The target is a winged helix DNA-binding domain-containing protein from Brevundimonas.

Target sequence: MTAEPSVDPAFSHRLRTGVMAYLSTAEAADFTELALALAAPNNSLSSHLTRLETAGYIELRRGFLGRKPRTRVVLTVTGRAAWERYLGALG

Starting nanobody, numbered sequentially along the chain: EVQLVESGGGLVQAGESLRLSCAASGSVSSFVYSGWYRQPPGKQREGVAAIFFFGIINYAESVKGRFAISKANAKNTVYLQMNSLRPEDTAVYYCKVIQRKKSYWGQGTQVTVSS

Folding the sequences together gives this model.
Amino acid sequence: MTAEPSVDPAFSHRLRTGVMAYLSTAEAADFTELALALAAPNNSLSSHLTRLETAGYIELRRGFLGRKPRTRVVLTVTGRAAWERYLGALG
Amino acid sequence: EVQLVESGGGLVQAGESLRLSCAASGSVSSFVYSGWYRQPPGKQREGVAAIFFFGIINYAESVKGRFAISKANAKNTVYLQMNSLRPEDTAVYYCKVIQRKKSYWGQGTQVTVSS
């Protein structure tokens, strides 16, 4: 019997795992695209993205599309590695 | 090279149910993401439900408890069971899948709920 590996606390919430799964295939997405894809309220998604950014797993690139604010969410190398470790621990 | 065909839309009365299907063909493998979106008349497209390969499911708050997303891997088909339909559910419904870092969209199917 092997000991259970430590669960990365960044992945303890299904919205954060949804973000990482989506980004693992798309690599980057605008905030609006991600909210639509995950069917998530903007304020809830925003707080979870902040937690992922603090962990170093995503980068938030704030800017504008025309006159409208735009936030691009980009998977980092560290985040991809952490996500792949998480998926391996599930198997 | 994945083609998606939605079906199951139509005209129904409030309180009735519909089941939408999104059948995939072509070079199909496991989808890491499957989602349903809708575009109500005169409004922007909004997310309805999402299912990931590892079993996480998300729903828009307005449809929780009434709609259920599922998939049948053997049929390469994603479903949206829509119960207790309301006039505000009237929209064109689209499915989206992601395979091998590419997004694929269906053509859309109209759902109209009359009072």

Every structure and binding effect here is a computer prediction, and none is measured.

## Variant 1: positions 30 and 52

We begin with serine 30 to threonine in the binder's CDR1 and phenylalanine 52 to histidine in CDR2. Ser30 has no steady contact, while Phe52 lies against the target's Gly18, Ala21, Tyr22 and Leu38. This variant is predicted to bind far more tightly and becomes the current lead.

Thr30 remains free, and His52 keeps all but Leu38. The binder's Asn58 now engages target Arg14 and Leu38, and its Ile56 reaches Trp83. Meanwhile, binder Phe54 leaves Ala21 and Trp83, and Lys96 loses its hydrogen bond to Tyr22. A smaller ring may let CDR2 settle differently, but neither mutation can take sole credit.

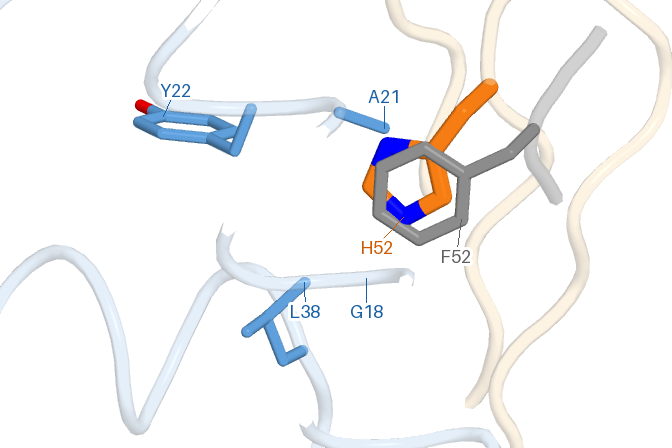
Phenylalanine 52 to histidine, old side chain gray and new orange, with target Gly18, Ala21, Tyr22 and Leu38 in blue. Dashes in these pictures mark polar contacts in a single prediction; the discussion ignores those that don't recur across predictions.

## Variant 2: positions 54 and 58

Next come phenylalanine 54 to aspartate and asparagine 58 to glycine, both in CDR2. Phe54 touches target Leu87, while Asn58 hydrogen-bonds to the backbone of target Arg14 and rests on Leu38. What this does to predicted binding is reduce it sharply. No reliable pose emerges. A charge beside leucine and the loss of a hydrogen-bonding side chain could each be responsible.

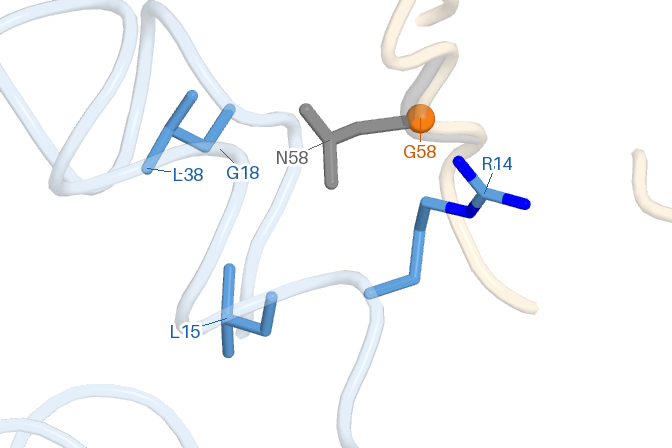
Asparagine 58 to glycine, overlaid on the earlier pose, with target Arg14, Leu15, Gly18 and Leu38.

## Variant 3: position 33

In CDR1, we change tyrosine 33 to valine. The tyrosine lies against target Tyr22 and Ala37 and hydrogen-bonds to the Ala37 backbone. The predicted outcome is a large loss of affinity, with no convincing placement on the target. Valine is probably too short to span those residues, and its side chain cannot hydrogen-bond.

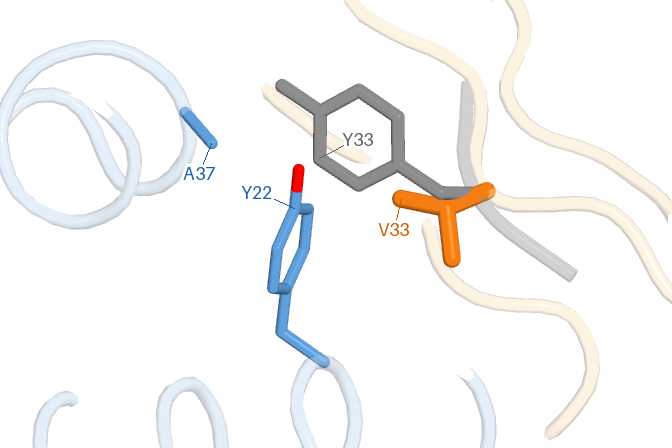
Tyrosine 33 to valine, overlaid on the earlier pose, with target Tyr22 and Ala37.

## Variant 4: positions 57 and 58

Now take isoleucine 57 to glutamine with asparagine 58 to leucine. Ile57 only grazes target Arg14, whose backbone Asn58 binds. Within the binder, these changes greatly decrease predicted affinity, and the pose becomes uncertain. Leucine matches asparagine's size but lacks its amide, a plausible cause, though Gln57 may contribute.

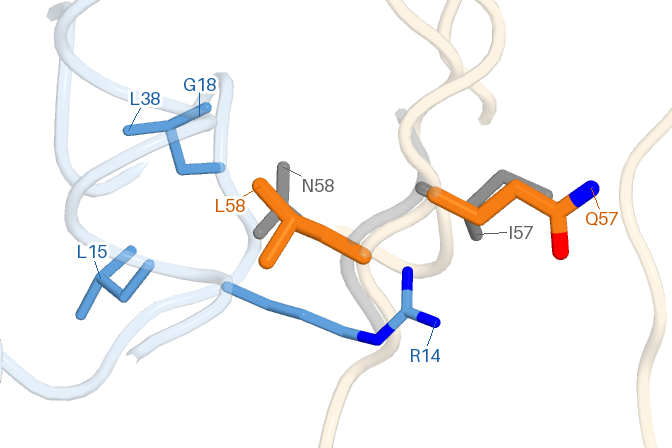
Asparagine 58 to leucine and isoleucine 57 to glutamine, with target Arg14, Leu15, Gly18 and Leu38.

## Variant 5: positions 59 and 96

Here we have tyrosine 59 to histidine in CDR2 and lysine 96 to glutamine in CDR3. The original residues just brush target Ala39 and Tyr22, respectively. The pair is expected to weaken the complex severely, and it yields no dependable pose. Such light contacts do not explain so large an effect.

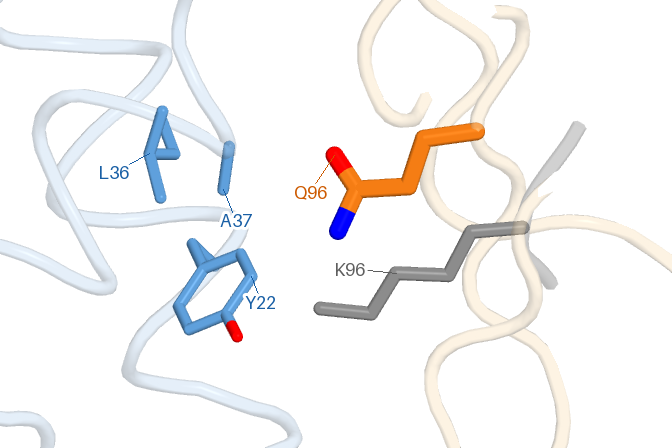
Lysine 96 to glutamine, with target Tyr22, Leu36 and Ala37.

## Variant 6: positions 33 and 59

Consider tyrosine 33 to glutamine with tyrosine 59 to aspartate. Tyr33 holds target Tyr22 and Ala37, and Tyr59 skims Ala39. This variant is predicted to bind far more loosely, without a clear pose. Glutamine can hydrogen-bond but offers no flat ring for packing, which may matter, as may the new charge at 59.

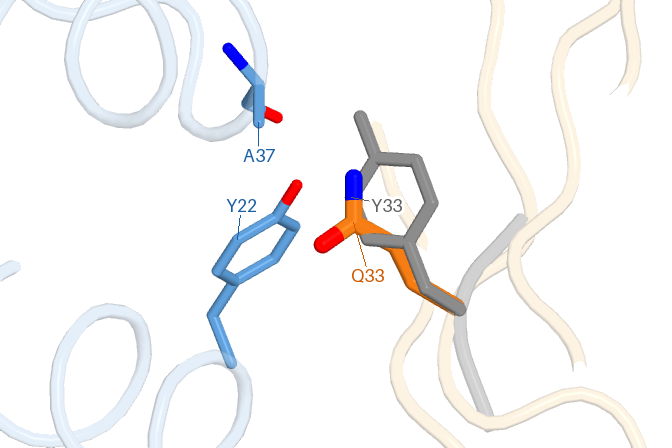
Tyrosine 33 to glutamine, overlaid on the earlier pose, with target Tyr22 and Ala37.

## Variant 7: positions 33 and 59

At the same sites, we try tyrosine 33 to phenylalanine and tyrosine 59 to phenylalanine, removing two hydroxyls. Of these residues, only Tyr33 hydrogen-bonds to the target, at Ala37. The effect on computed binding is a steep drop, and the model cannot place the binder confidently. With both rings intact, the lost bond is the natural suspect, though it is not tested alone.

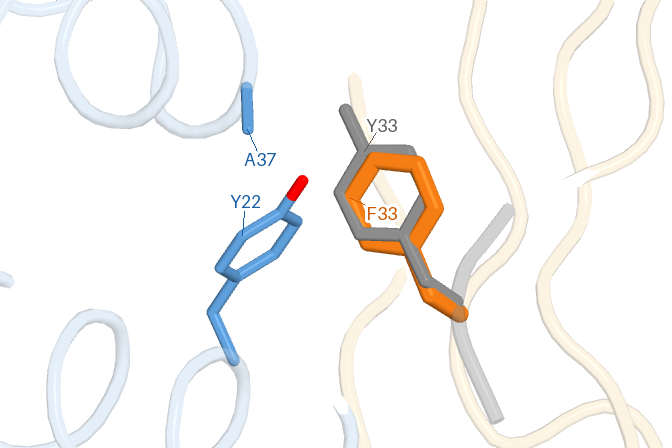
Tyrosine 33 to phenylalanine, with target Tyr22 and Ala37.

## Variant 8: position 56

Isoleucine 56 to valine trims one carbon from a CDR2 side chain that rests on target Thr17 and Trp83. We get a large predicted loss of affinity. Yet valine touches the same two residues, so the contacts leave this result unexplained.

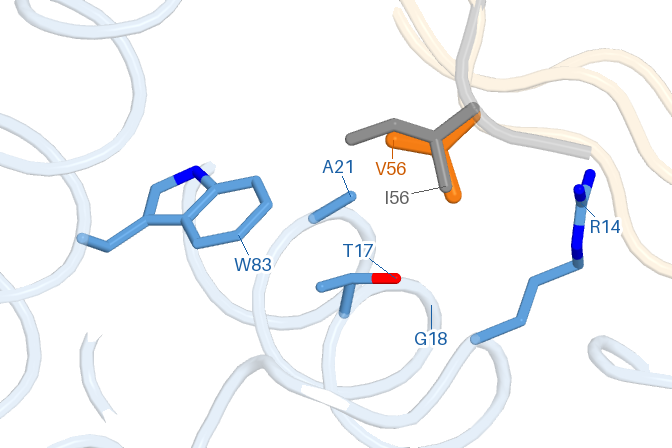
Isoleucine 56 to valine, with target Arg14, Thr17, Gly18, Ala21 and Trp83.

## Variant 9: position 54

Phenylalanine 54 to tyrosine adds a hydroxyl to the ring that meets target Leu87. The change increases the binder's predicted affinity, and this variant becomes the current lead. Tyr54 still touches Leu87, with no new hydrogen bond. A polar tip may suit a partly exposed ring, but the contacts show no clear cause.

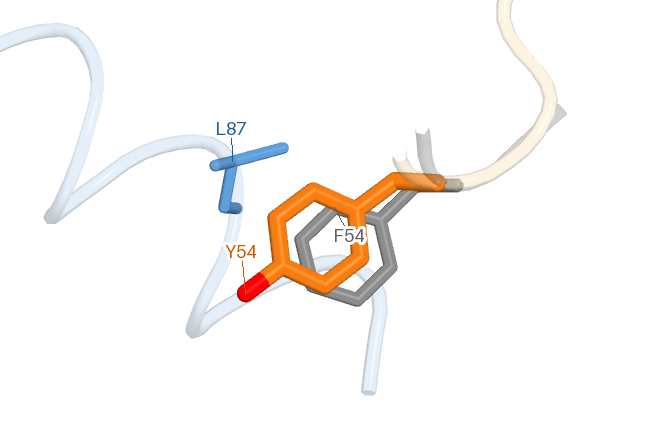
Phenylalanine 54 to tyrosine, with target Leu87.

## Variant 10: position 54

From there, tyrosine 54 to leucine replaces the ring on target Leu87 with a branched aliphatic group. This is expected to weaken the complex. Leucine still reaches Leu87, but presumably offers less packing surface than tyrosine does.

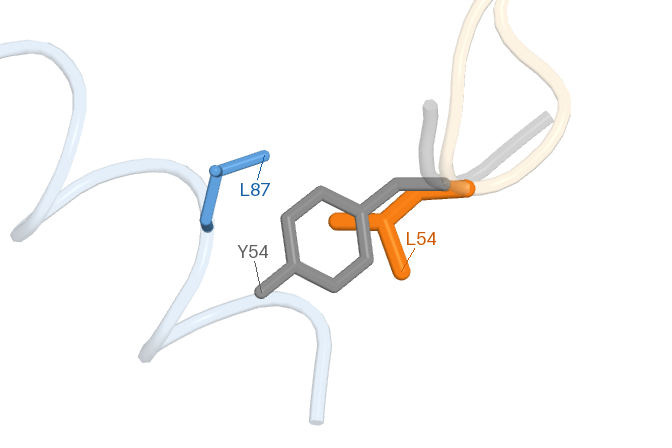
Tyrosine 54 to leucine, with target Leu87.

## Variant 11: positions 56 and 59

We turn to isoleucine 56 to glycine with tyrosine 59 to isoleucine. Ile56 sits on target Thr17 and Trp83, and Tyr59 grazes Ala39. The variant is predicted to bind more tightly, and both mutations enter the current lead.

Gly56 makes no steady contact, and Ile59 still grazes Ala39. However, the binder's Tyr54 gains target Ala21 and Trp83, and its Lys96 regains the hydrogen bond to Tyr22, which His52 no longer touches. Glycine may free space or flexibility for Tyr54 in a way valine cannot, although Ile59 could share the credit.

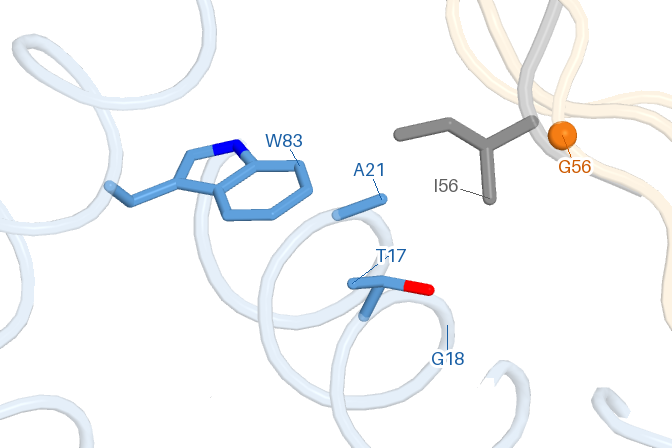
Isoleucine 56 to glycine, with target Thr17, Gly18, Ala21 and Trp83.

## Variant 12: positions 54 and 101

Next is tyrosine 54 to histidine, with lysine 101 to isoleucine in CDR3. Tyr54 now covers target Ala21, Trp83 and Leu87, and Lys101 forms a salt bridge with Glu27. What this does to modelled binding is cut it drastically, leaving no trustworthy pose. A smaller, more polar ring may fit that hydrophobic patch poorly, and isoleucine cannot form the bridge.

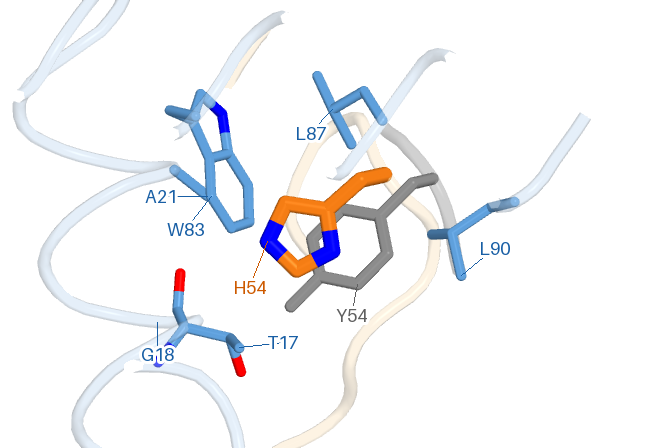
Tyrosine 54 to histidine, overlaid on the earlier pose, with target residues including Ala21, Trp83 and Leu87.

## Variant 13: positions 50 and 54

This time, tyrosine 54 to histidine accompanies alanine 50 to glutamate in CDR2. Tyr54 occupies its hydrophobic patch, and Ala50 lightly touches target Ala37. The prediction is a large loss of affinity and an unresolved pose. His54 is common to both variants, which makes it suspect, but glutamate could also crowd a charge against the target.

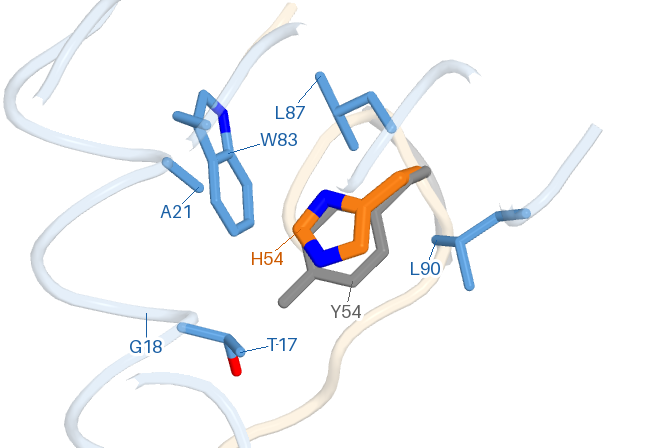
Tyrosine 54 to histidine, laid onto the earlier pose, with target Thr17, Gly18, Ala21, Trp83, Leu87 and Leu90.

## Variant 14: positions 54 and 98

Now we pair tyrosine 54 to arginine with isoleucine 98 to arginine in CDR3. Tyr54 touches target Ala21, Trp83 and Leu87, and Ile98 leans on Tyr22. Together, the changes greatly decrease predicted affinity.

Arg54 keeps only Leu87. Arg98 stays on target Tyr22 and adds hydrogen bonds to its backbone and to Thr25, while the binder's Lys101 gains packing against Glu27. These additions apparently cannot offset the lost hydrophobic contact, though the two arginines are not tested separately.

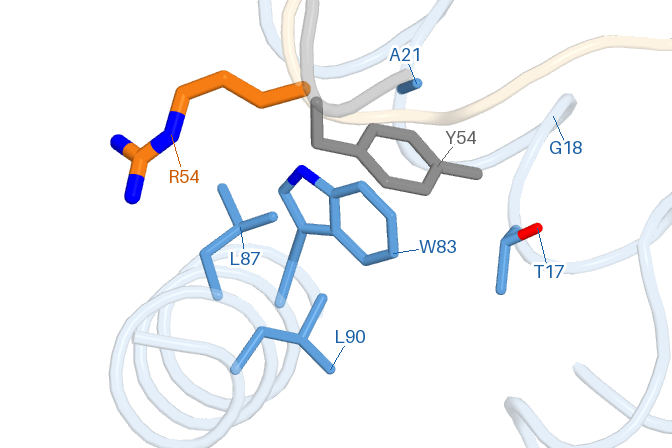
Tyrosine 54 to arginine, with target residues including Ala21, Trp83 and Leu87.

## Variant 15: position 96

Lysine 96 to tyrosine replaces a side chain that hydrogen-bonds to target Tyr22. The mutation is expected to weaken the complex greatly, and no firm pose is found. Since the glutamine variant also fares badly, lysine's reach or charge may matter beyond that one bond.

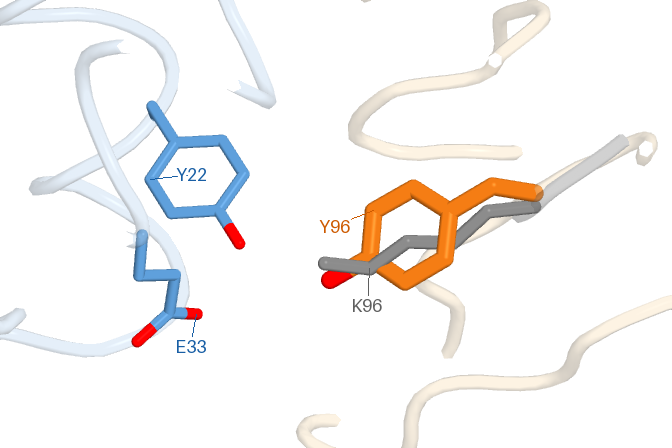
Lysine 96 to tyrosine, overlaid on the earlier pose, with target Tyr22 and Glu33.

## Variant 16: positions 57 and 101

Take isoleucine 57 to glutamate with lysine 101 to arginine. Ile57 brushes target Arg14, and Lys101 pairs with Glu27. This variant is predicted to bind about as well as the current lead, which stays in place. Glu57 still only brushes Arg14, while Arg101 loses the salt bridge and grazes Thr25. The bridge may be dispensable, unless the mutations offset each other.

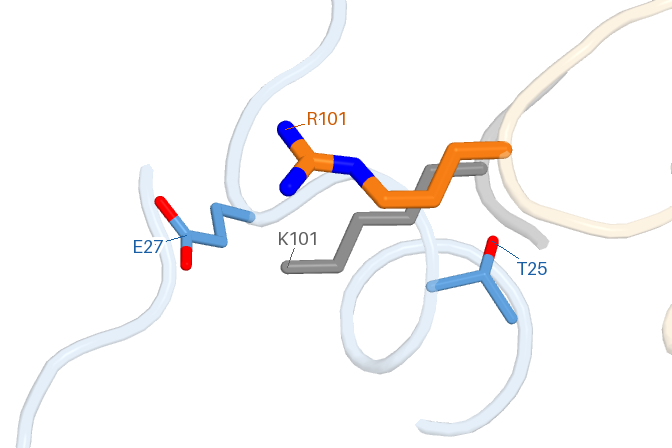
Lysine 101 to arginine, with target Thr25 and Glu27.

## Variant 17: positions 33 and 58

Here are tyrosine 33 to phenylalanine and asparagine 58 to phenylalanine. The original residues hydrogen-bond to the target backbone at Ala37 and Arg14, respectively. The effect on predicted binding is a severe reduction, with the pose left in doubt. Neither new side chain can hydrogen-bond, so two likely anchors disappear together.

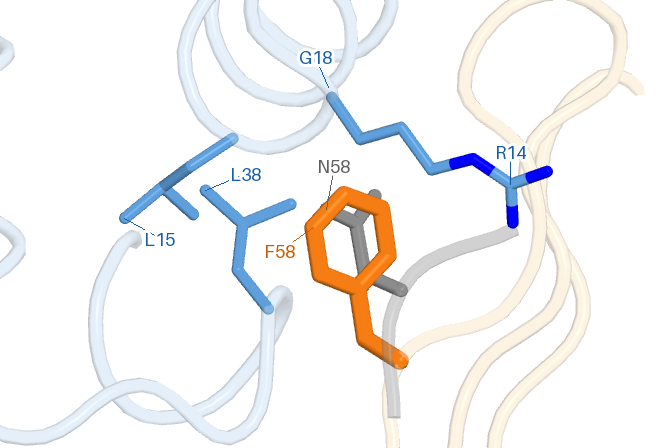
Asparagine 58 to phenylalanine, with target Arg14, Leu15, Gly18 and Leu38.

## Variant 18: position 54

Tyrosine 54 to tryptophan enlarges the ring lying on target Ala21, Trp83 and Leu87. The computed outcome is a large loss of affinity. All three contacts persist, so they do not explain it. Perhaps the broader ring fits awkwardly, or tyrosine's hydroxyl is missed.

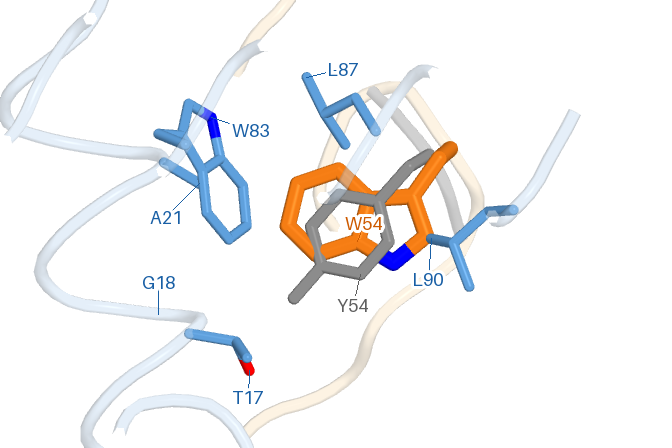
Tyrosine 54 to tryptophan, with target residues including Ala21, Trp83 and Leu87.

## Variant 19: position 33

Tyrosine 33 to proline changes the residue that spans target Tyr22 and Ala37 and bonds to the latter's backbone. It sharply decreases predicted affinity, and no credible pose remains. Proline lacks both the aromatic ring and the hydroxyl, and may also distort CDR1.

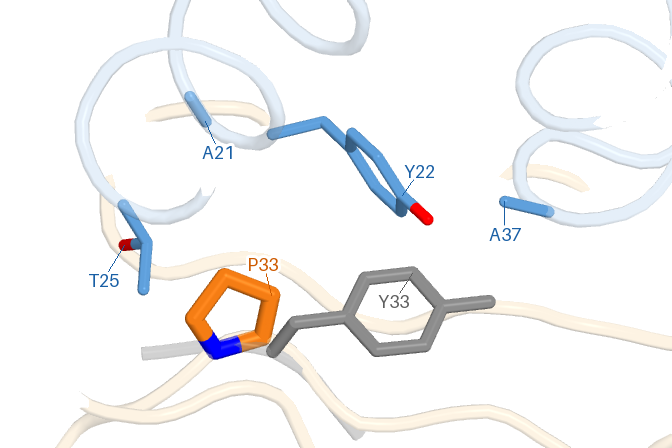
Tyrosine 33 to proline, with target Ala21, Tyr22, Thr25 and Ala37.

## What the predictions favor

The best design is variant 11, which has a confidently modelled interface and is predicted to bind far better than the start. It carries serine 30 to threonine, phenylalanine 52 to histidine, phenylalanine 54 to tyrosine, isoleucine 56 to glycine and tyrosine 59 to isoleucine.

Its sequence: EVQLVESGGGLVQAGESLRLSCAASGSVSTFVYSGWYRQPPGKQREGVAAIHFYGGINIAESVKGRFAISKANAKNTVYLQMNSLRPEDTAVYYCKVIQRKKSYWGQGTQVTVSS

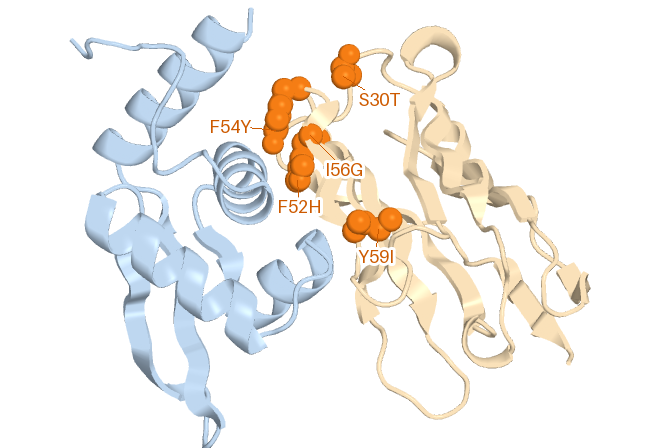
The final complex, target pale blue and binder pale orange, with side chains that differ from the start as orange spheres.

So what does this largely helical target surface want? The predictions favor tyrosine at binder position 54, on the hydrophobic patch of Ala21, Trp83 and Leu87. Nearby, they favor histidine at 52 against target Gly18 and Ala21, and glycine at 56, though each arrives with a second mutation.

They also favor keeping three hydrogen-bonding binder residues: Tyr33 to the target's Ala37 backbone, Asn58 to its Arg14 backbone, and Lys96 to its Tyr22. The evidence for Asn58 comes only from paired mutations. Around these, the binder's Val32, framework Tyr37 and Ile98 supply packing on target Thr25, Leu36 and Ala37, and Tyr22, respectively, although none is tested alone. The salt bridge from binder Lys101 looks more negotiable.

The predictions argue against replacing those hydrogen-bonding residues, against valine at 56, and against leucine or tryptophan at 54. Charged residues and histidine at 54 also fare poorly, though only in pairs. Above all, they favor a close fit over simply adding bulk or contacts.